An arginine projected from a helix of our target, 8-oxo-dGTP diphosphatase, with acidic residues one turn before it and hydrophobic residues one turn after. An antibody Fv was modelled over this mixed surface. All the structures and binding effects we will discuss were predicted by computation, and none was measured.

The target sequence: MEFLTMSKLEVQNRTNAGADKSDHASIDKITVGAAIIRNTDGCNEILLLKRNADEAYYPNVFEIPGGKVDAQDTCIRDAIVREVVEETGLQVSAITAALPPMRYTTRKTTRDAAGTEVVIERQALQLSYIVSIDPEQGMNFIVNKNEHSMGRWVGLESLQGVDMTDEMRRIVLVALRTT

The starting antibody: VH: EVKLHQSGAELVNPGASVKISCKAPGYGFTRHKMEWVKQRPGHGLEWIGEINPAKGIANYNEKFKDKATFTADTSSNTAYMQLSSLTSDDSAVYYCAKQDFAYWGQGTTVTVSS VL: DIELTQSPSSMYASLGERVTITCKASQDIFFSLNWFQQKPGKSPKTLIYHIDYLLDGVPSRFSGSGSGQDYSLIISSLEFEDMGIYYCLQLFDFPRTFGGGTKLELK

Predicted structure:
Amino acid sequence: MEFLTMSKLEVQNRTNAGADKSDHASIDKITVGAAIIRNTDGCNEILLLKRNADEAYYPNVFEIPGGKVDAQDTCIRDAIVREVVEETGLQVSAITAALPPMRYTTRKTTRDAAGTEVVIERQALQLSYIVSIDPEQGMNFIVNKNEHSMGRWVGLESLQGVDMTDEMRRIVLVALRTT
Amino acid sequence: EVKLHQSGAELVNPGASVKISCKAPGYGFTRHKMEWVKQRPGHGLEWIGEINPAKGIANYNEKFKDKATFTADTSSNTAYMQLSSLTSDDSAVYYCAKQDFAYWGQGTTVTVSS
Amino acid sequence: DIELTQSPSSMYASLGERVTITCKASQDIFFSLNWFQQKPGKSPKTLIYHIDYLLDGVPSRFSGSGSGQDYSLIISSLEFEDMGIYYCLQLFDFPRTFGGGTKLELK
């Protein structure tokens, strides 16, 4: 919860200043995720979006709404609200719980001053939260086809049959159990 | 159900290297990391590390970073672990696992001769 | 590293008994815990994925529960085939770590 009012830079400074994590590389990239949960007849369901078939990584895989923190986002809360609106048309009314942060490594190919191709491993941090939607709007989402091919409400009993990365599945399971 | 098939038992000399294979079904190979685990009597189970076949990125337990090297071949849906500079402490059963350890390989016994 | 402490390390139980095995983590692991069984000379077989999610083919007498640092595996009515060693495994942080095991033997 404390990261919500921090900028990307403030989060990076906070996490990179941890001396007890000296064997961790500095965080270069921050992404956000929003767990949107509805209750239908006592059963909680989470909104998952299917990645487009033309994605370079994990085509046709389901994930929670979210994305990269932009330079124009003043804080993590603003990034979450922006991504949810952009991807689903839903208006976030509150952020109700933090989910455990997830670190992961990405690979970037770049060129040095001599023009030699070099591979740099980068560290990323995903910050995910359970959010509530403006009750006057309801839970009717609209998929942004530039980002995702479809959206689906999924409960615990059907989750095993949904194609997700292992990391995303862990986040989703925590979200469904926390609510 | 995911079936993981590991290469057969190895009897090797000290100082040598060994390469263990783990073949997975083609569907979903790049969706899930391949995990590697060491088991010895009296030492329990130890996580060696994992490889993300989609990105070719490995994450090693610090304890094994100078011992193990992971690769993956997406064309054959096979992950590999190479163990280098073998000693008697490396004699163990080695397992691969997938989908956050939902499914395990049958194990590969490595015996380092004296 | 996150330490997992299993209790008991071994136990005897009679057929039809309710068996409870516990796993305590050194910090909150946010439900990221698996249970698996290993019989002598066999590979591990995961029973429960992420605290209470039974894998296909796992009998319904197995269940899991817990939160925070404290997790349990429950066998509602012990059967002969349930003998073996049970392990917990945390998936919250690196390195992944295992409990020391609980050996379950017939009384």

Numbering runs sequentially along each chain. H: and L: mark the antibody's heavy and light chains, and target residues carry no prefix. Our arginine, Arg170, formed a salt bridge with H:Asp100. The first heavy-chain loop, CDR-H1, faced acidic Asp163, Asp166 and Glu167, while CDR-H2 met Tyr57, Tyr58 and Arg107. The light chain followed the helix from Arg169 to Arg177. Each candidate was built on and compared with the best design so far, which we will call the reference.

Relative to the starting reference, L:Phe30→Tyr was predicted to favor complex formation. Both rings rested on Pro100 from CDR-L1, and the added hydroxyl found no hydrogen-bond partner on the target. Elsewhere, H:Arg31 lost its hydrogen bond to the Pro59 backbone. The contacts did not explain the gain, but the tyrosine was carried forward.

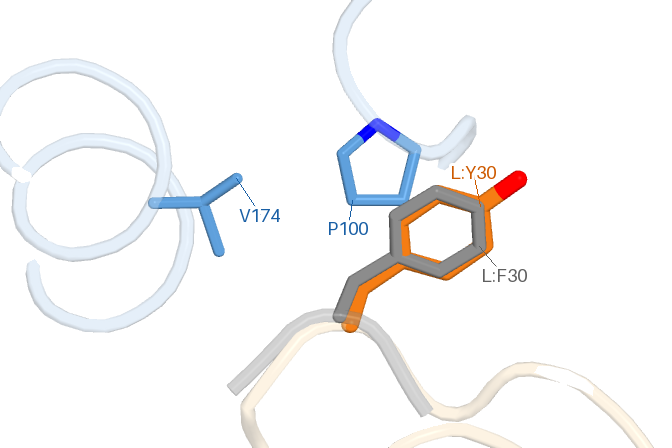
L:Phe30→Tyr is shown with the old side chain in gray, the new one in orange, and target residues Pro100 and Val174 in blue. Throughout, dashed lines are the polar contacts of just the one model drawn; the text counts only contacts that most of the models share.

For H:Lys55→Ile + H:Ala102→Gln, the computed effect on binding was favorable. In CDR-H2, the lysine had lain against Tyr57 and Tyr58, with a backbone hydrogen bond to Arg107. Isoleucine kept that bond and packed against Tyr57 and Arg107, while the glutamine in CDR-H3 only grazed Gln160. Removing a positive charge beside an arginine may have helped, though the changes were not separated and L:His50 also gained a hydrogen bond to Arg177. Both changes entered the reference.

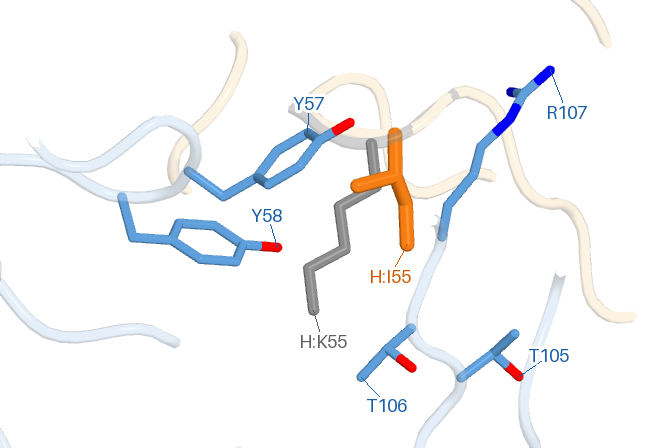
H:Lys55→Ile is shown with the target's Tyr57, Tyr58, Thr105 and Arg107.

Grafting H:His32→Ala + L:Phe31→Asp onto the reference loosened its predicted grip. The histidine had packed against Asp166 and hydrogen-bonded to it, whereas alanine scarcely reached it. In CDR-L1, aspartate replaced the ring's packing on Arg177 with a salt bridge. That new charge pair apparently could not make up for what was lost, although either change could have been responsible.

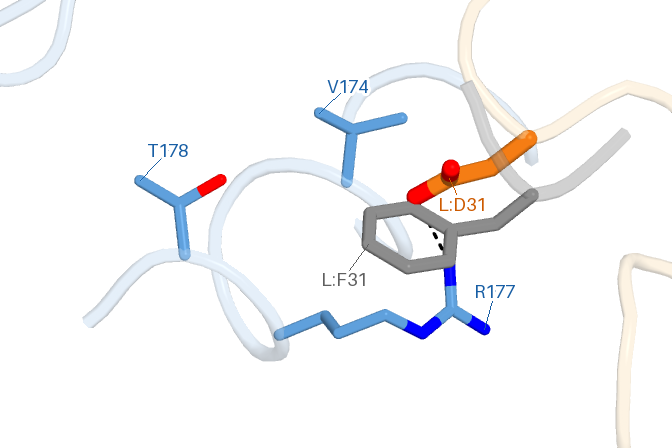
L:Phe31→Asp appears beside the target's Val174, Arg177 and Thr178.

The H:Thr30→Asp + L:Tyr53→Phe pair left modelled affinity about the same. Threonine and aspartate alike merely brushed Tyr58. Without its hydroxyl, the CDR-L2 ring exchanged Gln160 for Leu156 and Leu173, natural neighbours for phenylalanine. This may have been an even trade, and neither change was kept.

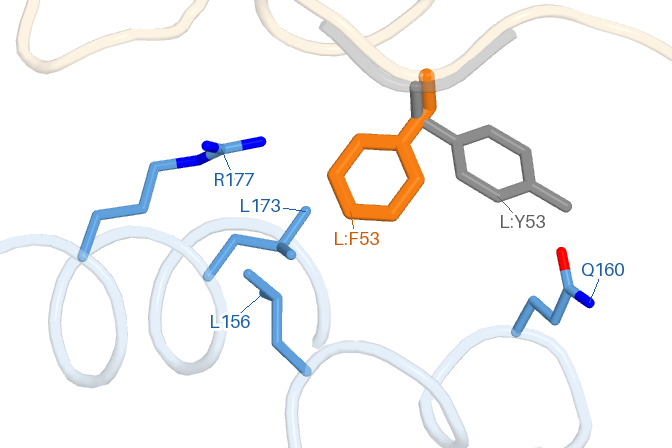
L:Tyr53→Phe is drawn with the target's Leu156, Gln160, Leu173 and Arg177.

Against the reference, H:Ala54→Phe + L:Tyr49→Trp was predicted to disfavor complex formation. Phenylalanine added Tyr57 to the alanine's contact with Tyr58. Tryptophan, at a framework position, lay on Arg169 and Leu173 just as tyrosine had, but neighbouring L:His50 stopped packing against Arg177. Perhaps the extra bulk disturbed the fit; the contacts did not settle which ring was responsible.

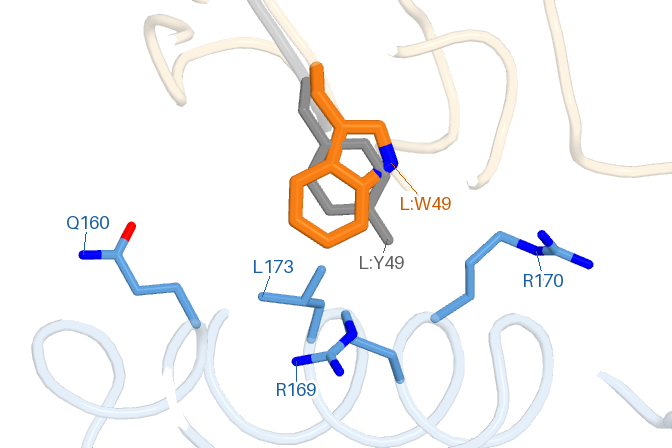
L:Tyr49→Trp is shown among the target's Gln160, Arg169, Arg170 and Leu173.

The computed effect of L:Tyr49→His alone was unfavorable. The smaller, more polar ring hardly touched Arg169 and Leu173, and a new contact between L:Phe31 and Val174 did not compensate. This single change suggested that tyrosine's reach across that part of the helix mattered.

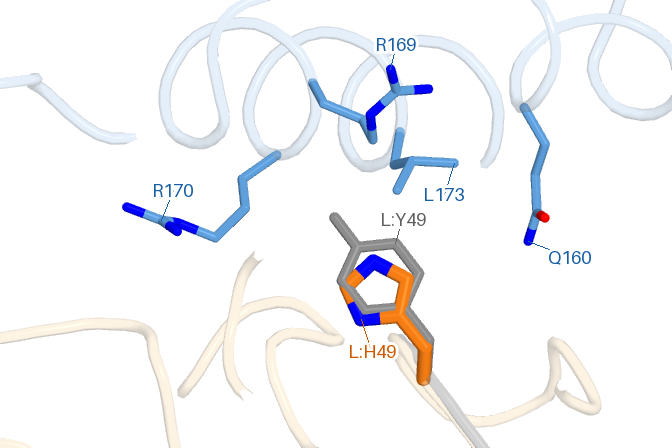
L:Tyr49→His is shown with target residues including Arg169 and Leu173.

Adding H:Asn52→Met + L:Tyr49→Asp to the reference greatly loosened its predicted grip. In CDR-H2, methionine gave up the asparagine's hydrogen bond to Tyr58 and only skimmed Thr105. Aspartate formed a salt bridge with Arg169 but abandoned the tyrosine's packing, and L:His50 lost packing and a hydrogen bond at Arg177. Once again a salt bridge seemed a poor return for the contacts surrendered, though the cost could not be divided between the changes.

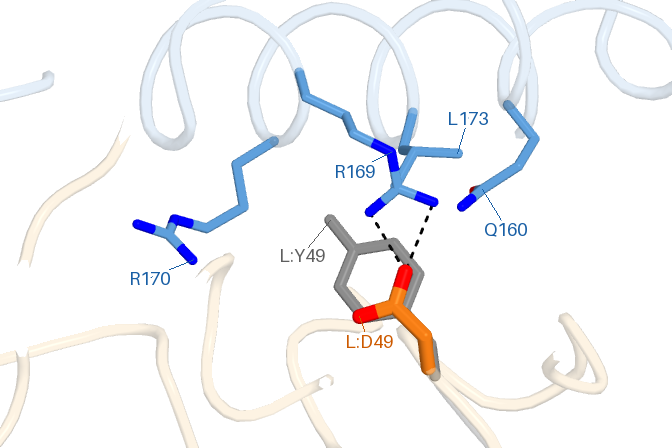
L:Tyr49→Asp appears with the target's Gln160, Arg169, Arg170 and Leu173.

The H:Asp100→His change severely compromised modelled affinity. This CDR-H3 aspartate had sat close to Asp166, so you might have expected relief from removing its charge. But it had also paired with Arg170, and histidine kept only the packing against Asp166. The salt bridge was probably worth far more than the nearby repulsion cost.

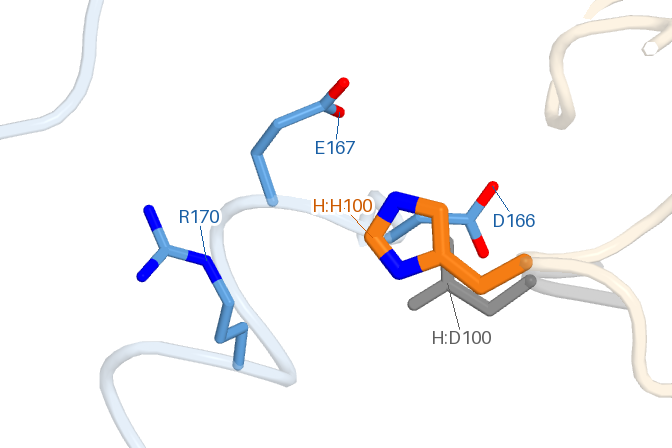
H:Asp100→His is drawn beside the target's Asp166, Glu167 and Arg170.

Relative to the reference, H:Asn59→His was predicted to leave complex formation essentially unaffected. Neither side chain made lasting contact with the target from this CDR-H2 position, so there was presumably little to gain or lose. The asparagine stayed.

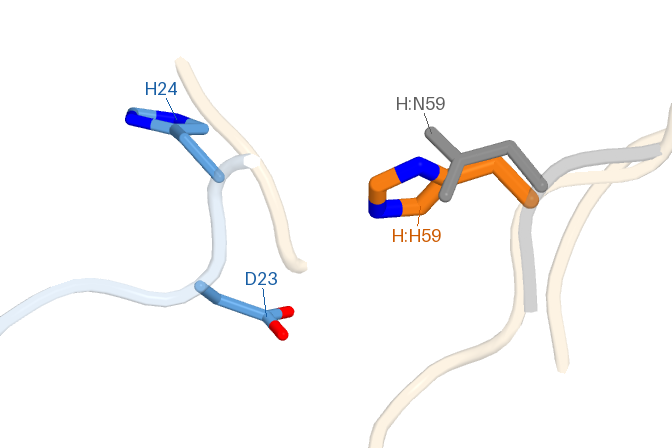
H:Asn59→His is shown with the target's Asp23 and His24.

For H:Arg31→Ile + H:Ile57→Val, the computed effect was favorable. Isoleucine kept the arginine's packing on Val61 and Asp163, while giving up its salt bridge to Asp163 and a hydrogen bond it had regained to the Pro59 backbone. Valine retained Thr105 but let go of Arg107 and Glu121. Meanwhile H:Tyr27 gained a hydrogen bond to Asp163, H:Lys33 made a backbone hydrogen bond to Asp166, and H:Asp100 packed against Arg170. The benefit may therefore have come from better seating of the surrounding loops. The changes entered the reference together.

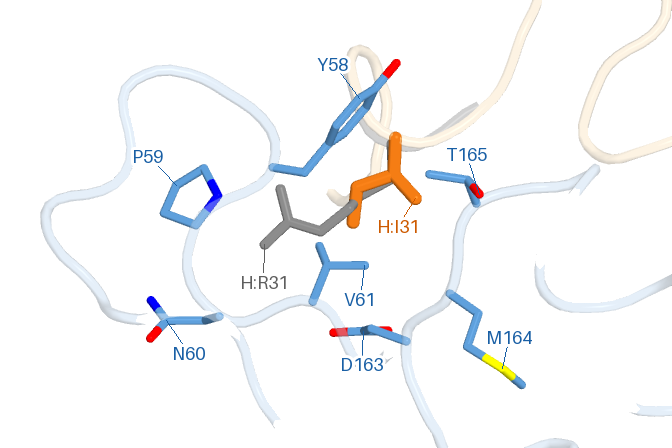
H:Arg31→Ile appears among target residues including Pro59, Val61 and Asp163.

Grafting H:Ile55→Leu onto this new reference left its predicted grip about the same. Leucine preserved the Tyr57 contact and the backbone hydrogen bond to Arg107, but no longer packed against Thr105 or Arg107. An uncharged, aliphatic side chain seemed to serve here regardless of its branching. Isoleucine was retained.

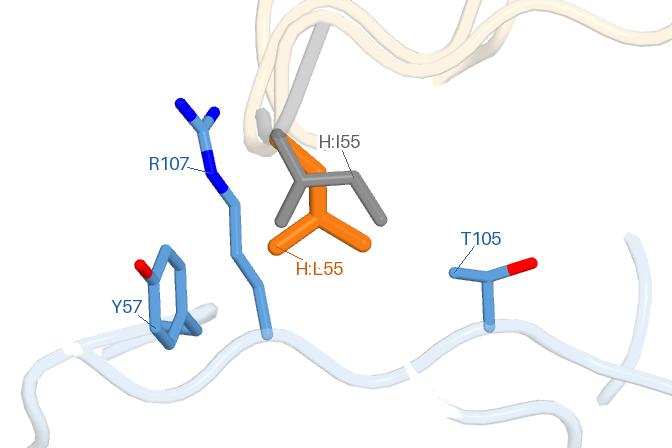
H:Ile55→Leu is drawn with the target's Tyr57, Thr105 and Arg107.

The H:His32→Asn + L:His50→Phe pair made little difference to modelled affinity. Asparagine maintained the histidine's interactions with Asp166 and added a hydrogen bond to the Met164 backbone. In CDR-L2, phenylalanine lost the hydrogen bonds to Arg177 and lay across Arg170, Leu173 and Val174. New packing may have balanced lost polar contacts, and the reference stood.

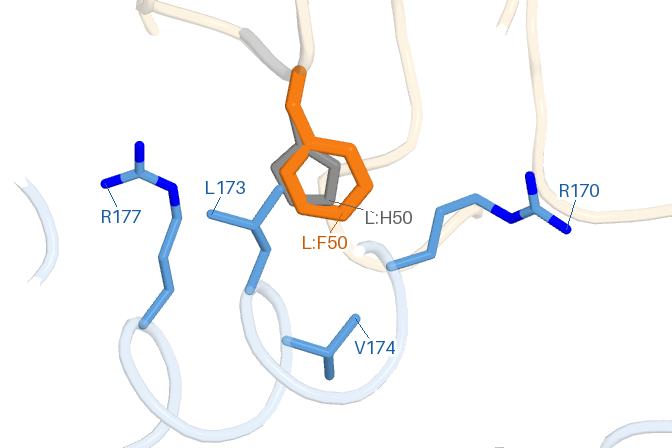
L:His50→Phe is shown with the target's Arg170, Leu173, Val174 and Arg177.

Compared with the reference, L:Ser32→Gly was expected to leave complex formation much as it was. The CDR-L1 serine had only grazed Arg170, and glycine made no persistent contact. Although L:His50 lost its packing on Arg177, the serine appeared to contribute little. The change was not adopted.

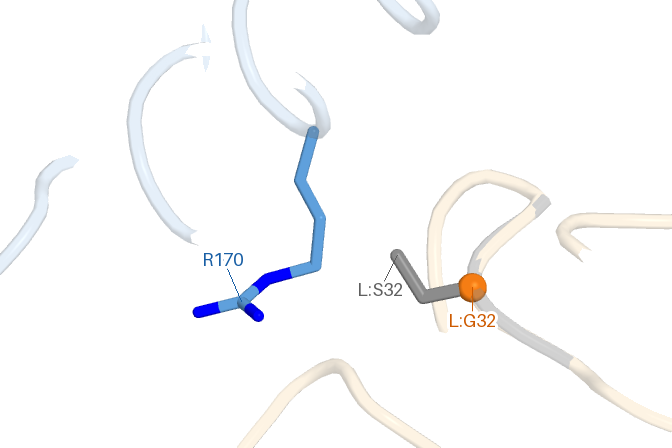
L:Ser32→Gly appears beside the target's Arg170.

The computed effect of L:Phe31→Lys was unfavorable. Phenylalanine had covered Val174 and Arg177, whereas lysine found no stable partner, and both L:His50 and L:Ile51 lost their packing against Arg177. A flat ring can lie along an arginine, while another positive charge would plausibly be pushed away. The ring stayed.

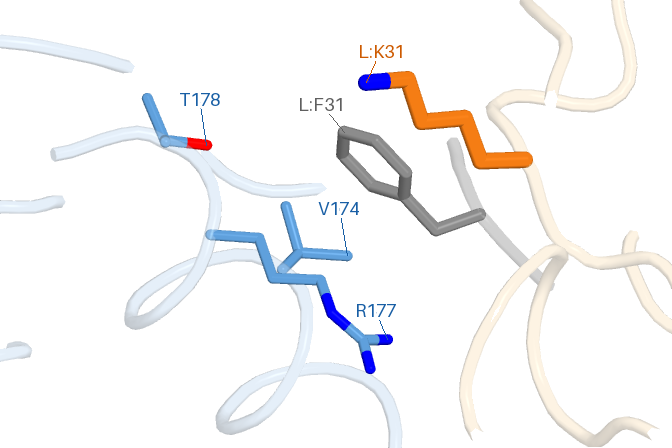
L:Phe31→Lys is drawn with the target's Val174, Arg177 and Thr178.

Putting H:Ile31→Lys + H:His32→Lys into the reference loosened its predicted grip. The lysines formed salt bridges with Asp163 and Asp166, respectively. However, H:Lys32 also came close to positively charged Arg169, and the hydrogen bonds from H:Tyr27 to Asp163 and from H:Lys33 to Asp166 disappeared. Repulsion and lost hydrogen bonds may together have outweighed the new charge pairs.

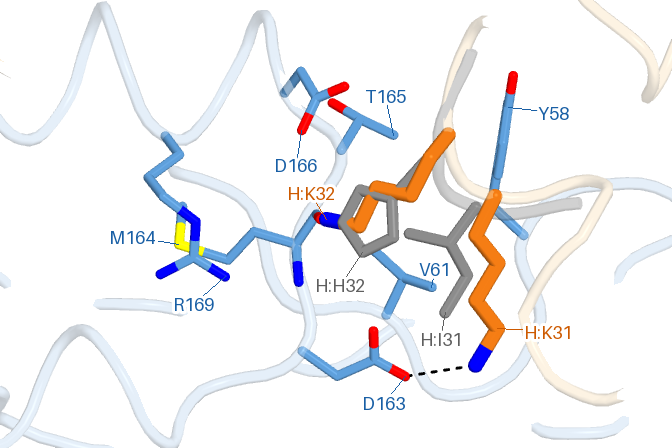
H:Ile31→Lys + H:His32→Lys is shown with target residues including Asp163, Asp166 and Arg169.

The best design thus carried L:Phe30→Tyr + H:Lys55→Ile + H:Ala102→Gln + H:Arg31→Ile + H:Ile57→Val. It was predicted to bind far better than the start, and its interface was modelled with confidence.

Its sequence: VH: EVKLHQSGAELVNPGASVKISCKAPGYGFTIHKMEWVKQRPGHGLEWIGEINPAIGVANYNEKFKDKATFTADTSSNTAYMQLSSLTSDDSAVYYCAKQDFQYWGQGTTVTVSS VL: DIELTQSPSSMYASLGERVTITCKASQDIYFSLNWFQQKPGKSPKTLIYHIDYLLDGVPSRFSGSGSGQDYSLIISSLEFEDMGIYYCLQLFDFPRTFGGGTKLELK

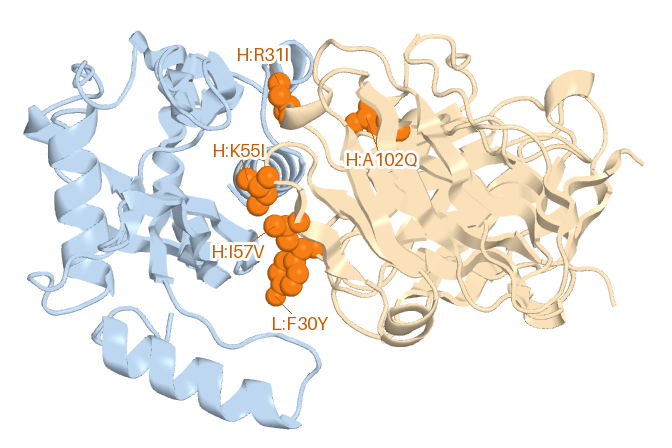
The whole final complex is shown with the target in pale blue, the antibody in pale orange, and side chains that differ from the start as orange spheres.

So what did this target want? Most clearly, the predictions favored an aspartate at H:100, paired with Arg170. Along the same helix they favored aromatic packing, with L:Tyr49 over Arg169 and Leu173, and L:Phe31 over Val174 and Arg177. Against Pro100, they preferred tyrosine to phenylalanine at L:30. With less certainty, because those changes came in pairs, they favored aliphatic side chains at H:31, H:55 and H:57, histidine or asparagine at H:32 to hydrogen-bond with Asp166, and H:Asn52 facing Tyr58.

The predictions argued against removing the acid opposite Arg170, replacing L:Tyr49, putting either charge at L:31, and loading CDR-H1 with lysines simply because the surface was acidic. Every candidate that introduced a new salt bridge also gave up packing or hydrogen bonds, and each was predicted to bind less well.